Researcher: A phenylalanine beside a tyrosine, partway along a helix, marks this site on the XRE-family helix-turn-helix domain of a DNA-binding transcriptional regulator from Flavobacteriales.

The target sequence is: MKKVKIEIEVYFISVQIFERRKKLGLTQLELANKLNISRASISNIEKGRHDISLEMLEKLCNLFKCSSTDLLGF

The starting minibinder, 80 residues long, is: SDEEKLELMKLILEVVKLFLEILQDDDATAEDYKEILKEIREIYKEIPKFDDEELKKIAKRLRKIRDIARERVKEKKAAQ

Predicted starting complex, target first:
């Protein structure tokens, strides 16, 4: 049960990243350039295939102008 | 029961994974998928409050959504 809950919550982070990128009107490539990573990395993050480091979380929160709670759901 | 809650959480996990594969920037249905994902997140948060009859009803709906999403993923992969 605990592993499934963690997995669900990680995928909802990907949903939040996709939604917030779209709200800013950014393409995946534009977001990737702002974060200095590849477009493929953004695609994998948004599909829930990559873990997100604390450094990346901080960059995303700054770029999206939201709190870590907004992205993590807690 | 914990078994019914676990089964529902596994369904939620599968549906969210499928929807992330479908979700695209230029898809006209993207807003519909976002609304379904919001409903699923609310269901997930409220799982501790549901009795077994409610859990079974929600699971039945999620299986239908899962089956639809599986077909949509197949269609997109076939179009590649």
């Amino acid at each position: 049960m605990k592993k499934v809950k963690i997995e669900i919550e990680v995928y909802f982070i990907s949903v939040q990243i996709f939604e917030r990128r779209k709200k800013l009107g950014l393409t995946q490539l534009e977001l990737a350039n702002k974060l200095n990573i590849s477009r493929a990395s953004i695609s994998n993050i948004e599909k829930g295939r990559h873990d997100i480091s604390l450094e990346m979380l901080e960059k995303l929160c700054n770029l999206f102008k939201c709190s870590s709670t907004d992205l993590l759901g807690f | 029961s914990d078994e019914e809650k676990l089964e529902l959480m596994k369904l939620i996990l599968e549906v969210v994974k499928l929807f992330l594969e479908i979700l695209q920037d230029d898809d006209a249905t993207a807003e519909d998928y976002k609304e379904i994902l919001k409903e699923i997140r609310e269901i997930y948060k409220e799982i501790p409050k549901f009795d077994d009859e409610e859990l079974k009803k929600i699971a039945k709906r999620l299986r239908k959504i899962r089956d639809i999403a599986r077909e949509r993923v197949k269609e997109k992969k076939a179009a590649q």

How do they meet?

Modeller: All structures and effects here come from computational assessment of the interface, with nothing measured experimentally. The binder's first helix lies along target Ile8, Tyr11, Phe12 and Val15, and its second helix adds further contacts. Each round makes substitutions in the reference, meaning the best binder so far, and is compared with it.

Researcher: What does p.Ile68Leu do?

Modeller: It is predicted to be neutral, so the reference stays. Neither side chain at this third-helix position keeps in contact with the target.

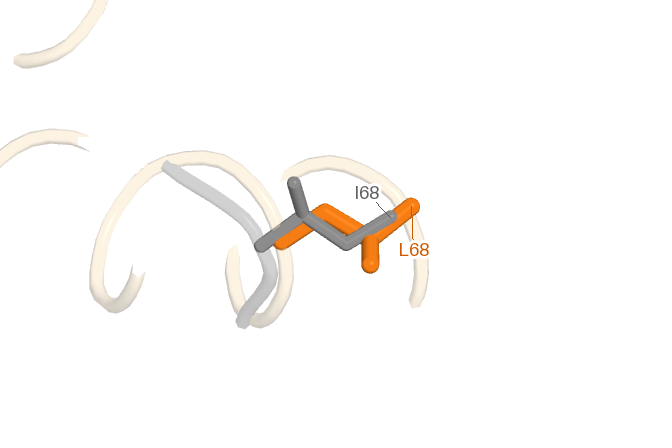
The p.Ile68Leu site, with the old side chain gray and the new one orange; target residues, blue in close-ups, are too distant to appear. Only one of the repeated predictions is pictured each time, with dashes for its possible hydrogen bonds; a bond that most other predictions lack is treated as absent in the text.

Researcher: And p.Leu13Ala/p.Lys60Gln/p.Arg61Gln?

Modeller: Predicted affinity is higher, and this becomes the reference. In the first helix, Leu13 touches target Glu7, Ile8 and Tyr11, while alanine keeps only Ile8. Third-helix positions 60 and 61 make no lasting contact before or after. Less bulk or less positive charge may help, but the effects cannot be separated.

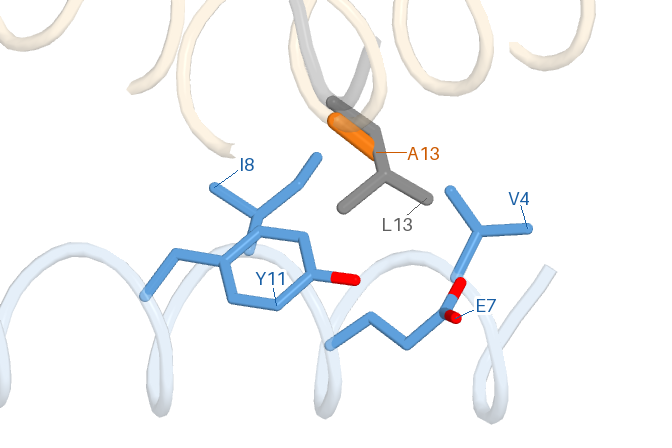
Binder p.Leu13Ala beside target Val4, Glu7, Ile8 and Tyr11.

Researcher: What about p.Ile65Val alone?

Modeller: It is expected to enhance affinity and is kept. Ile65, in the third helix, has no stable partner, whereas valine meets target Phe12 and Val15 as the binder shifts. Binder Gln24 gains hydrogen bonds to target Gln28 and Ser43, while binder Asp25, Lys34 and Leu37 lose contacts. The smaller side chain may let the third helix settle against the hydrophobic patch.

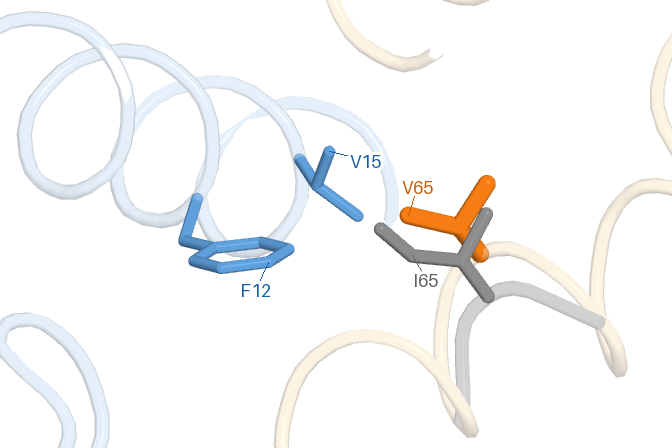
Binder p.Ile65Val near target Phe12 and Val15, with the old binder superimposed on the new pose.

Researcher: How does p.Ile68Leu fare in this setting?

Modeller: Predicted affinity is about the same, so it is not adopted. Isoleucine only grazes target Val15 and Glu19. Leucine rests against that glutamate, but binder Gln24 loses its hydrogen bonding to target Ser43, perhaps offsetting the gain.

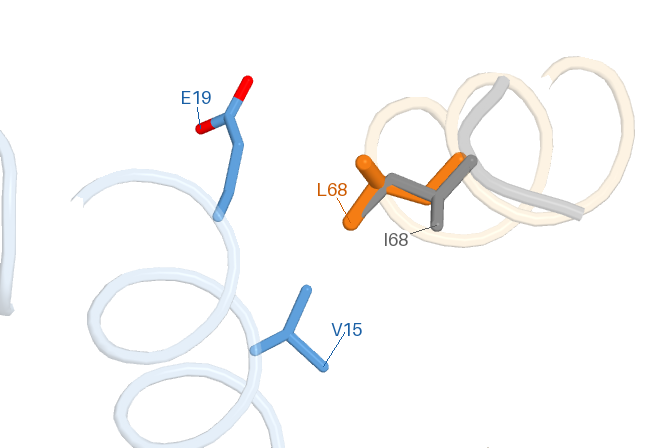
Binder p.Ile68Leu with target Val15 and Glu19.

Researcher: What happens with p.Lys5Met/p.Leu62Met/p.Arg72Gln?

Modeller: The set is predicted to be strongly deleterious and is dropped. In the reference, Lys5 touches target Met1, Leu62 lies against target Phe12, and Arg72 sits near the similarly charged target Lys22. The variant cannot be placed reliably, so a poorer fit of methionine against the phenylalanine is only one possibility.

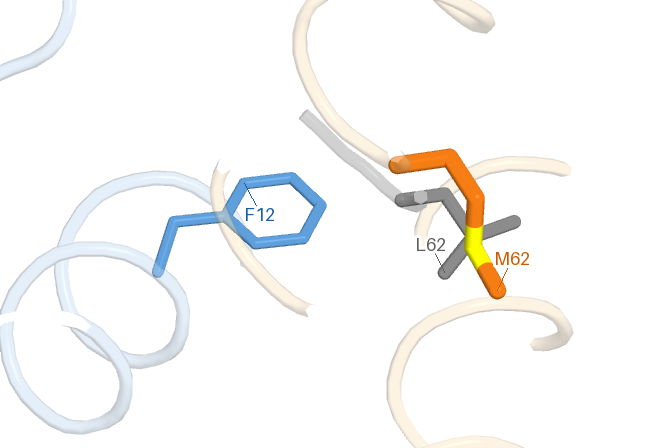
Binder p.Leu62Met near target Phe12, with the variant superimposed on the earlier pose.

Researcher: And p.Met9Leu/p.Val16Phe/p.Ile68Leu?

Modeller: This combination is predicted to be beneficial and becomes the reference. In the first helix, Leu9 retains methionine's contacts with target Met1, Val4, Lys5 and Ile8. Phe16 keeps valine's contacts with target Tyr11 and Phe12 and also reaches Ile8. Leu68 meets target Glu19, and binder Gln24 trades hydrogen bonds to target Gln28 and Ser43 for contact with Phe18. The new ring plausibly fills the hydrophobic patch better, though its contribution is not isolated.

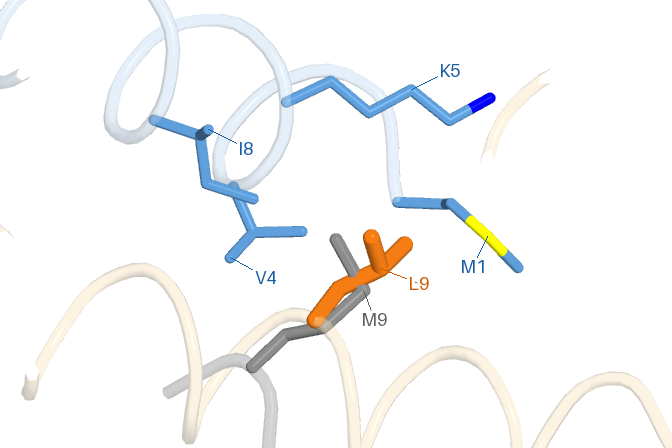
Binder p.Met9Leu among target Met1, Val4, Lys5 and Ile8.

Researcher: What follows from p.Phe16Tyr/p.Leu23Tyr/p.Gln24Ser/p.Lys64Gln?

Modeller: Predicted affinity is much lower, and the reference stands. The binder shifts, with position 16 exchanging target Ile8 for Val15. Late in the first helix, Tyr23 keeps target Phe18 but loses Val15 and Glu19, and Ser24 lacks glutamine's hydrogen bond to the target Glu46 backbone. In the third helix, Gln64 gives up target Phe12, Thr69 and Gly73. Any of these losses could contribute.

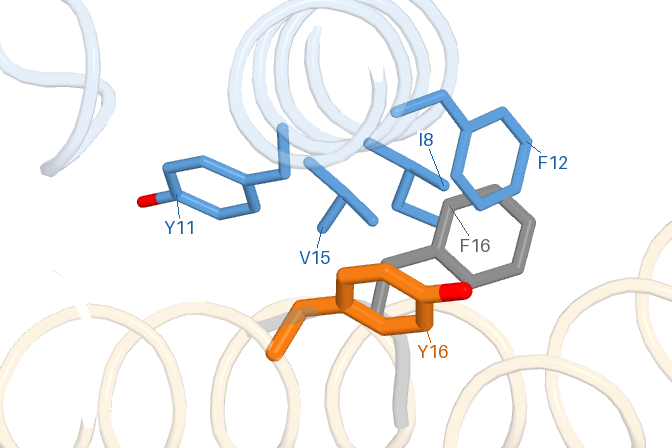
Binder p.Phe16Tyr with target Ile8, Tyr11, Phe12 and Val15.

Researcher: How about p.Leu6Tyr/p.Leu9Asn/p.Lys57Ile/p.Lys64Pro?

Modeller: These are expected to reduce affinity and are not kept. Tyr6 still touches target Met1, and Ile57 gains target Phe74, but polar Asn9 retains only target Val4 from leucine's broad contact. Pro64 keeps target Phe12 while losing Gly73 and the hydrogen bond to Thr69. Proline may also strain the binder's helix.

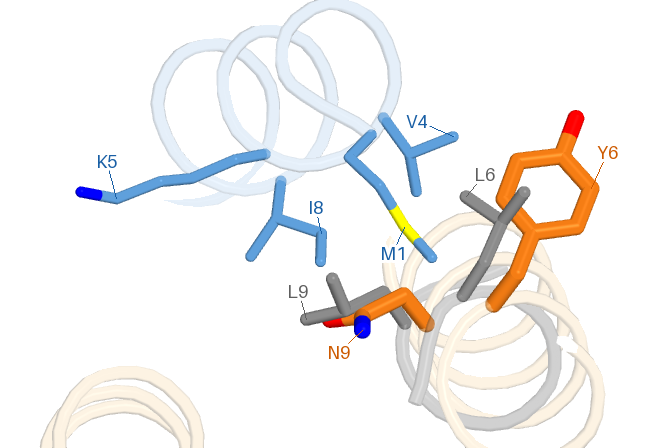
Binder p.Leu6Tyr/p.Leu9Asn beside target Met1, Val4, Lys5 and Ile8.

Researcher: What does p.Glu53Pro do?

Modeller: It is predicted to be neutral, leaving the reference unchanged. Neither residue engages the target, and small contact changes elsewhere bring no net gain. Position 53 lies early in the third helix, where proline is probably easier to accommodate.

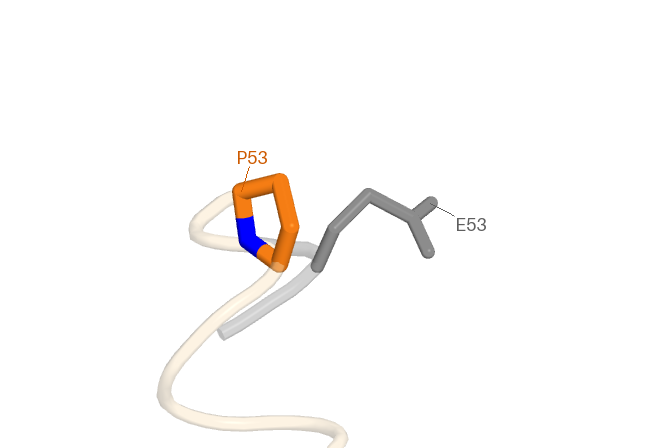
Binder p.Glu53Pro, with no target residue near enough to show.

Researcher: And p.Lys10Glu/p.Leu23Ile/p.Tyr44Leu/p.Lys57Met?

Modeller: Predicted affinity is higher, so all are carried forward. Met57 lies against target Phe74, which lysine only brushes, and neighbouring binder Ile58 gains target Ile8. Ile23 holds target Val15 and Phe18 but releases Glu19. Position 10 remains marginal, and second-helix position 44 makes no stable contact in either design. Methionine against an aromatic ring is a plausible benefit, but the credit belongs to the set.

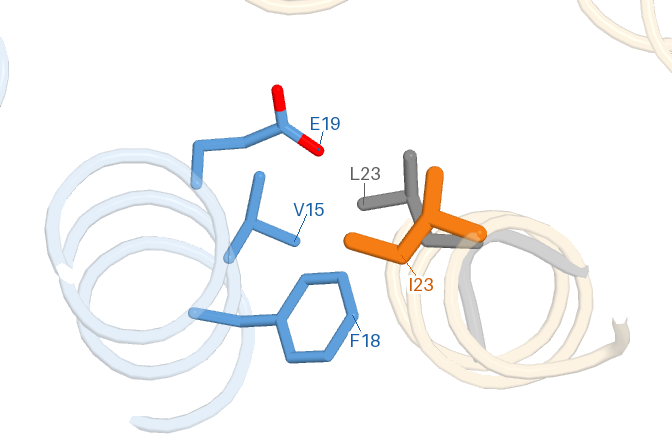
Binder p.Leu23Ile near target Val15, Phe18 and Glu19.

Researcher: What comes of p.Leu9Ile/p.Ala13Thr/p.Lys17Ala/p.Leu68Asp?

Modeller: They are expected to reduce affinity sharply and are discarded. In the reference, Leu9 covers the target's N-terminal patch, Lys17 lies along target Tyr11, and Leu68 meets target Glu19. No dependable arrangement emerges for the variant. Aspartate might repel that glutamate, and the beta-branched replacements might weaken the first helix.

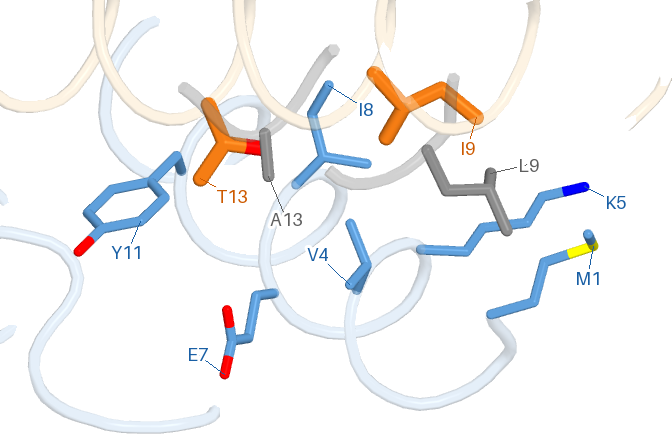
Binder p.Leu9Ile/p.Ala13Thr with target Met1, Val4, Lys5, Glu7, Ile8 and Tyr11.

Researcher: What about p.Ile12Val/p.Ile23Ser/p.Arg72Gln?

Modeller: This round is predicted to be strongly deleterious, and the reference holds. Ile12 normally touches target Ile8, Ile23 covers target Val15 and Phe18, and Arg72 now forms a salt bridge with target Glu19. The variant's placement is uncertain, but trimming hydrophobic side chains and removing the charge could undermine these contacts.

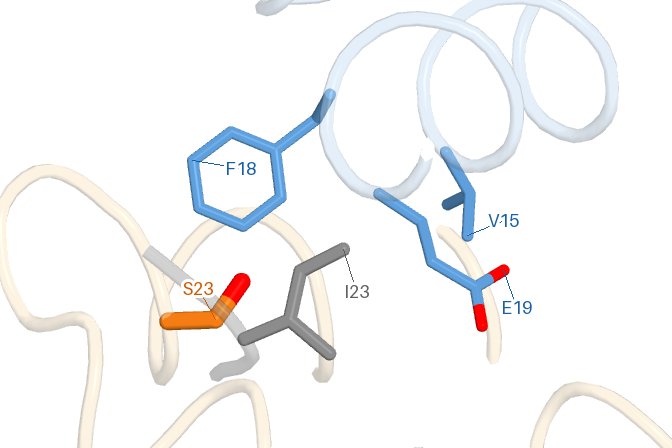
Binder p.Ile23Ser beside target Val15, Phe18 and Glu19.

Researcher: And p.Glu10Gln/p.Phe16Arg/p.Gln24Ala?

Modeller: Predicted affinity is far lower, so none is retained. With no trustworthy model of the complex, the explanation rests on the reference, where Glu10 only skims target Val4. Arginine would bring charge to where Phe16 meets target Ile8, Tyr11 and Phe12, and alanine cannot reproduce glutamine's side-chain hydrogen bonding near target Glu46.

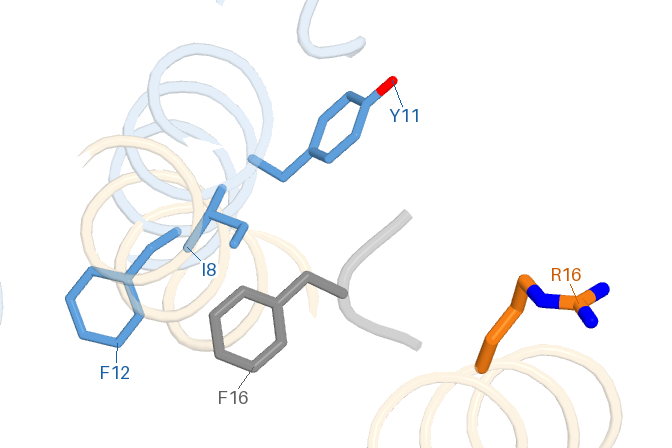
Binder p.Phe16Arg near target Ile8, Tyr11 and Phe12, with the variant superimposed on the earlier pose.

Researcher: How does p.Leu6Gln/p.Leu9Trp/p.Arg72His fare?

Modeller: A large loss of affinity is predicted, and the reference remains. The variant has no well-defined position on the target. Glutamine may suit target Met1 less than leucine does, tryptophan may crowd the patch around target Val4 and Ile8, and mostly uncharged histidine is unlikely to preserve the salt bridge to target Glu19.

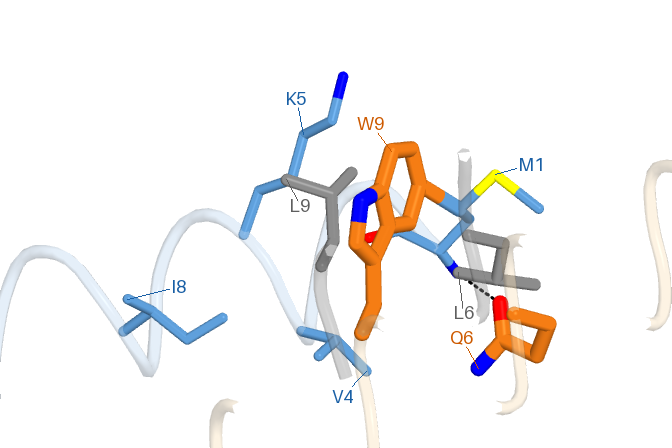
Binder p.Leu6Gln/p.Leu9Trp among target Met1, Val4, Lys5 and Ile8.

Researcher: What happens with p.Lys17Gly/p.Glu54Asp/p.Lys64Tyr?

Modeller: The set is expected to reduce affinity greatly and is left out. Gly17 scarcely reaches target Tyr11, having no side chain to lay along the ring. In the third helix, Asp54 loses glutamate's salt bridge to target Lys5, perhaps because it is shorter, and Tyr64 loses target Phe12 and Gly73. Binder Gln61 also parts from target Phe74.

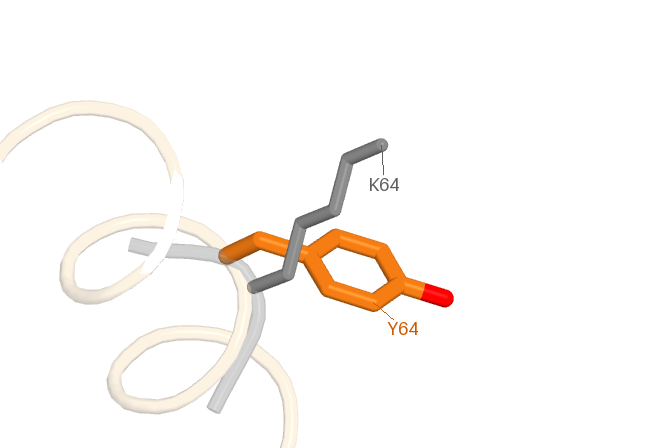
Binder p.Lys64Tyr, with the old binder superimposed on the new pose and no target residue near enough to show.

Researcher: And p.Ile12Ala/p.Phe16Met/p.Glu54Leu?

Modeller: It is predicted to be strongly deleterious and is not adopted. The new contacts cannot be assigned reliably. Alanine and methionine would probably cover target Ile8 and its aromatic neighbours less fully than Ile12 and Phe16, and leucine cannot form a salt bridge with target Lys5.

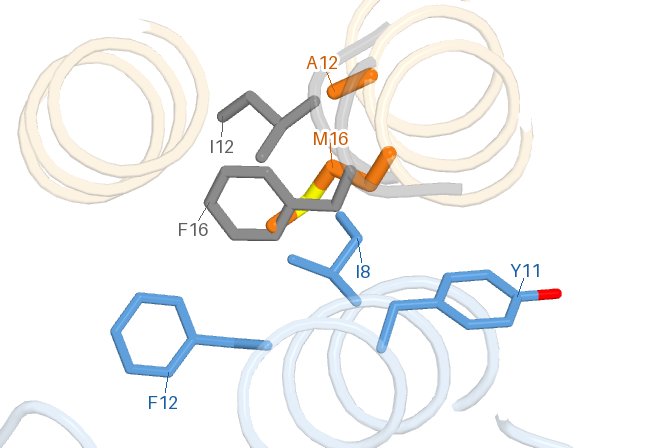
Binder p.Ile12Ala/p.Phe16Met with target Ile8, Tyr11 and Phe12.

Researcher: Which design is best overall?

Modeller: The reference formed by adding p.Lys10Glu/p.Leu23Ile/p.Tyr44Leu/p.Lys57Met. Its predicted affinity is far higher than the starting design's, and its interface is modelled with confidence.

Its sequence is: SDEEKLELLELIAEVFKLFLEIIQDDDATAEDYKEILKEIREILKEIPKFDDEELKMIAQQLRKVRDLARERVKEKKAAQ

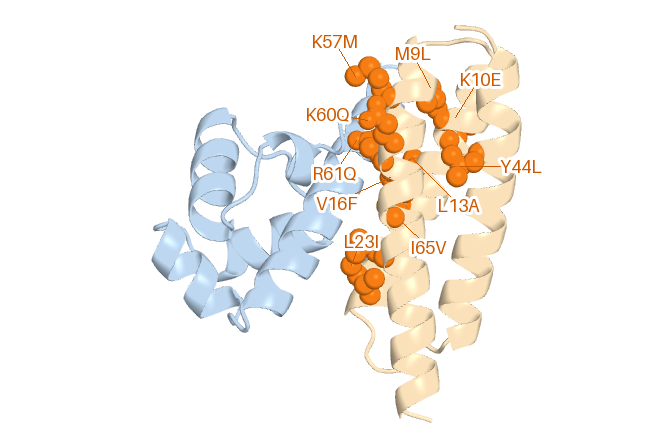
The final complex, with the target pale blue, the binder pale orange and side chains that differ from the start as orange spheres.

Researcher: What does this target want from a binder?

Modeller: The predictions favor a hydrophobic stripe along the binder's first helix: Leu6, Leu9 and Ile12 over the target's N-terminal patch, Phe16 against target Ile8, Tyr11 and Phe12, and Phe19, Leu20 and Ile23 around target Val15. Small Ala13 fits alongside. The third helix supplies compact Val65 against target Phe12, the only gain traced to a single substitution, with Met57 and Gln61 at target Phe74.

Around that core, they favor long polar side chains: Lys17 along target Tyr11, Lys64 against target Phe12, Gln24 and Gln61 hydrogen-bonding to the target backbone, and Glu54 and Arg72 pairing with target Lys5 and Glu19, respectively.

They disfavor charge or added polarity in the stripe, oversized residues at position 9, shrinking positions 12 and 23, replacing Phe16 or Lys64, and shortening or neutralizing the salt-bridge partners. These cautions come from combined substitutions, so each remains an inference about the individual position.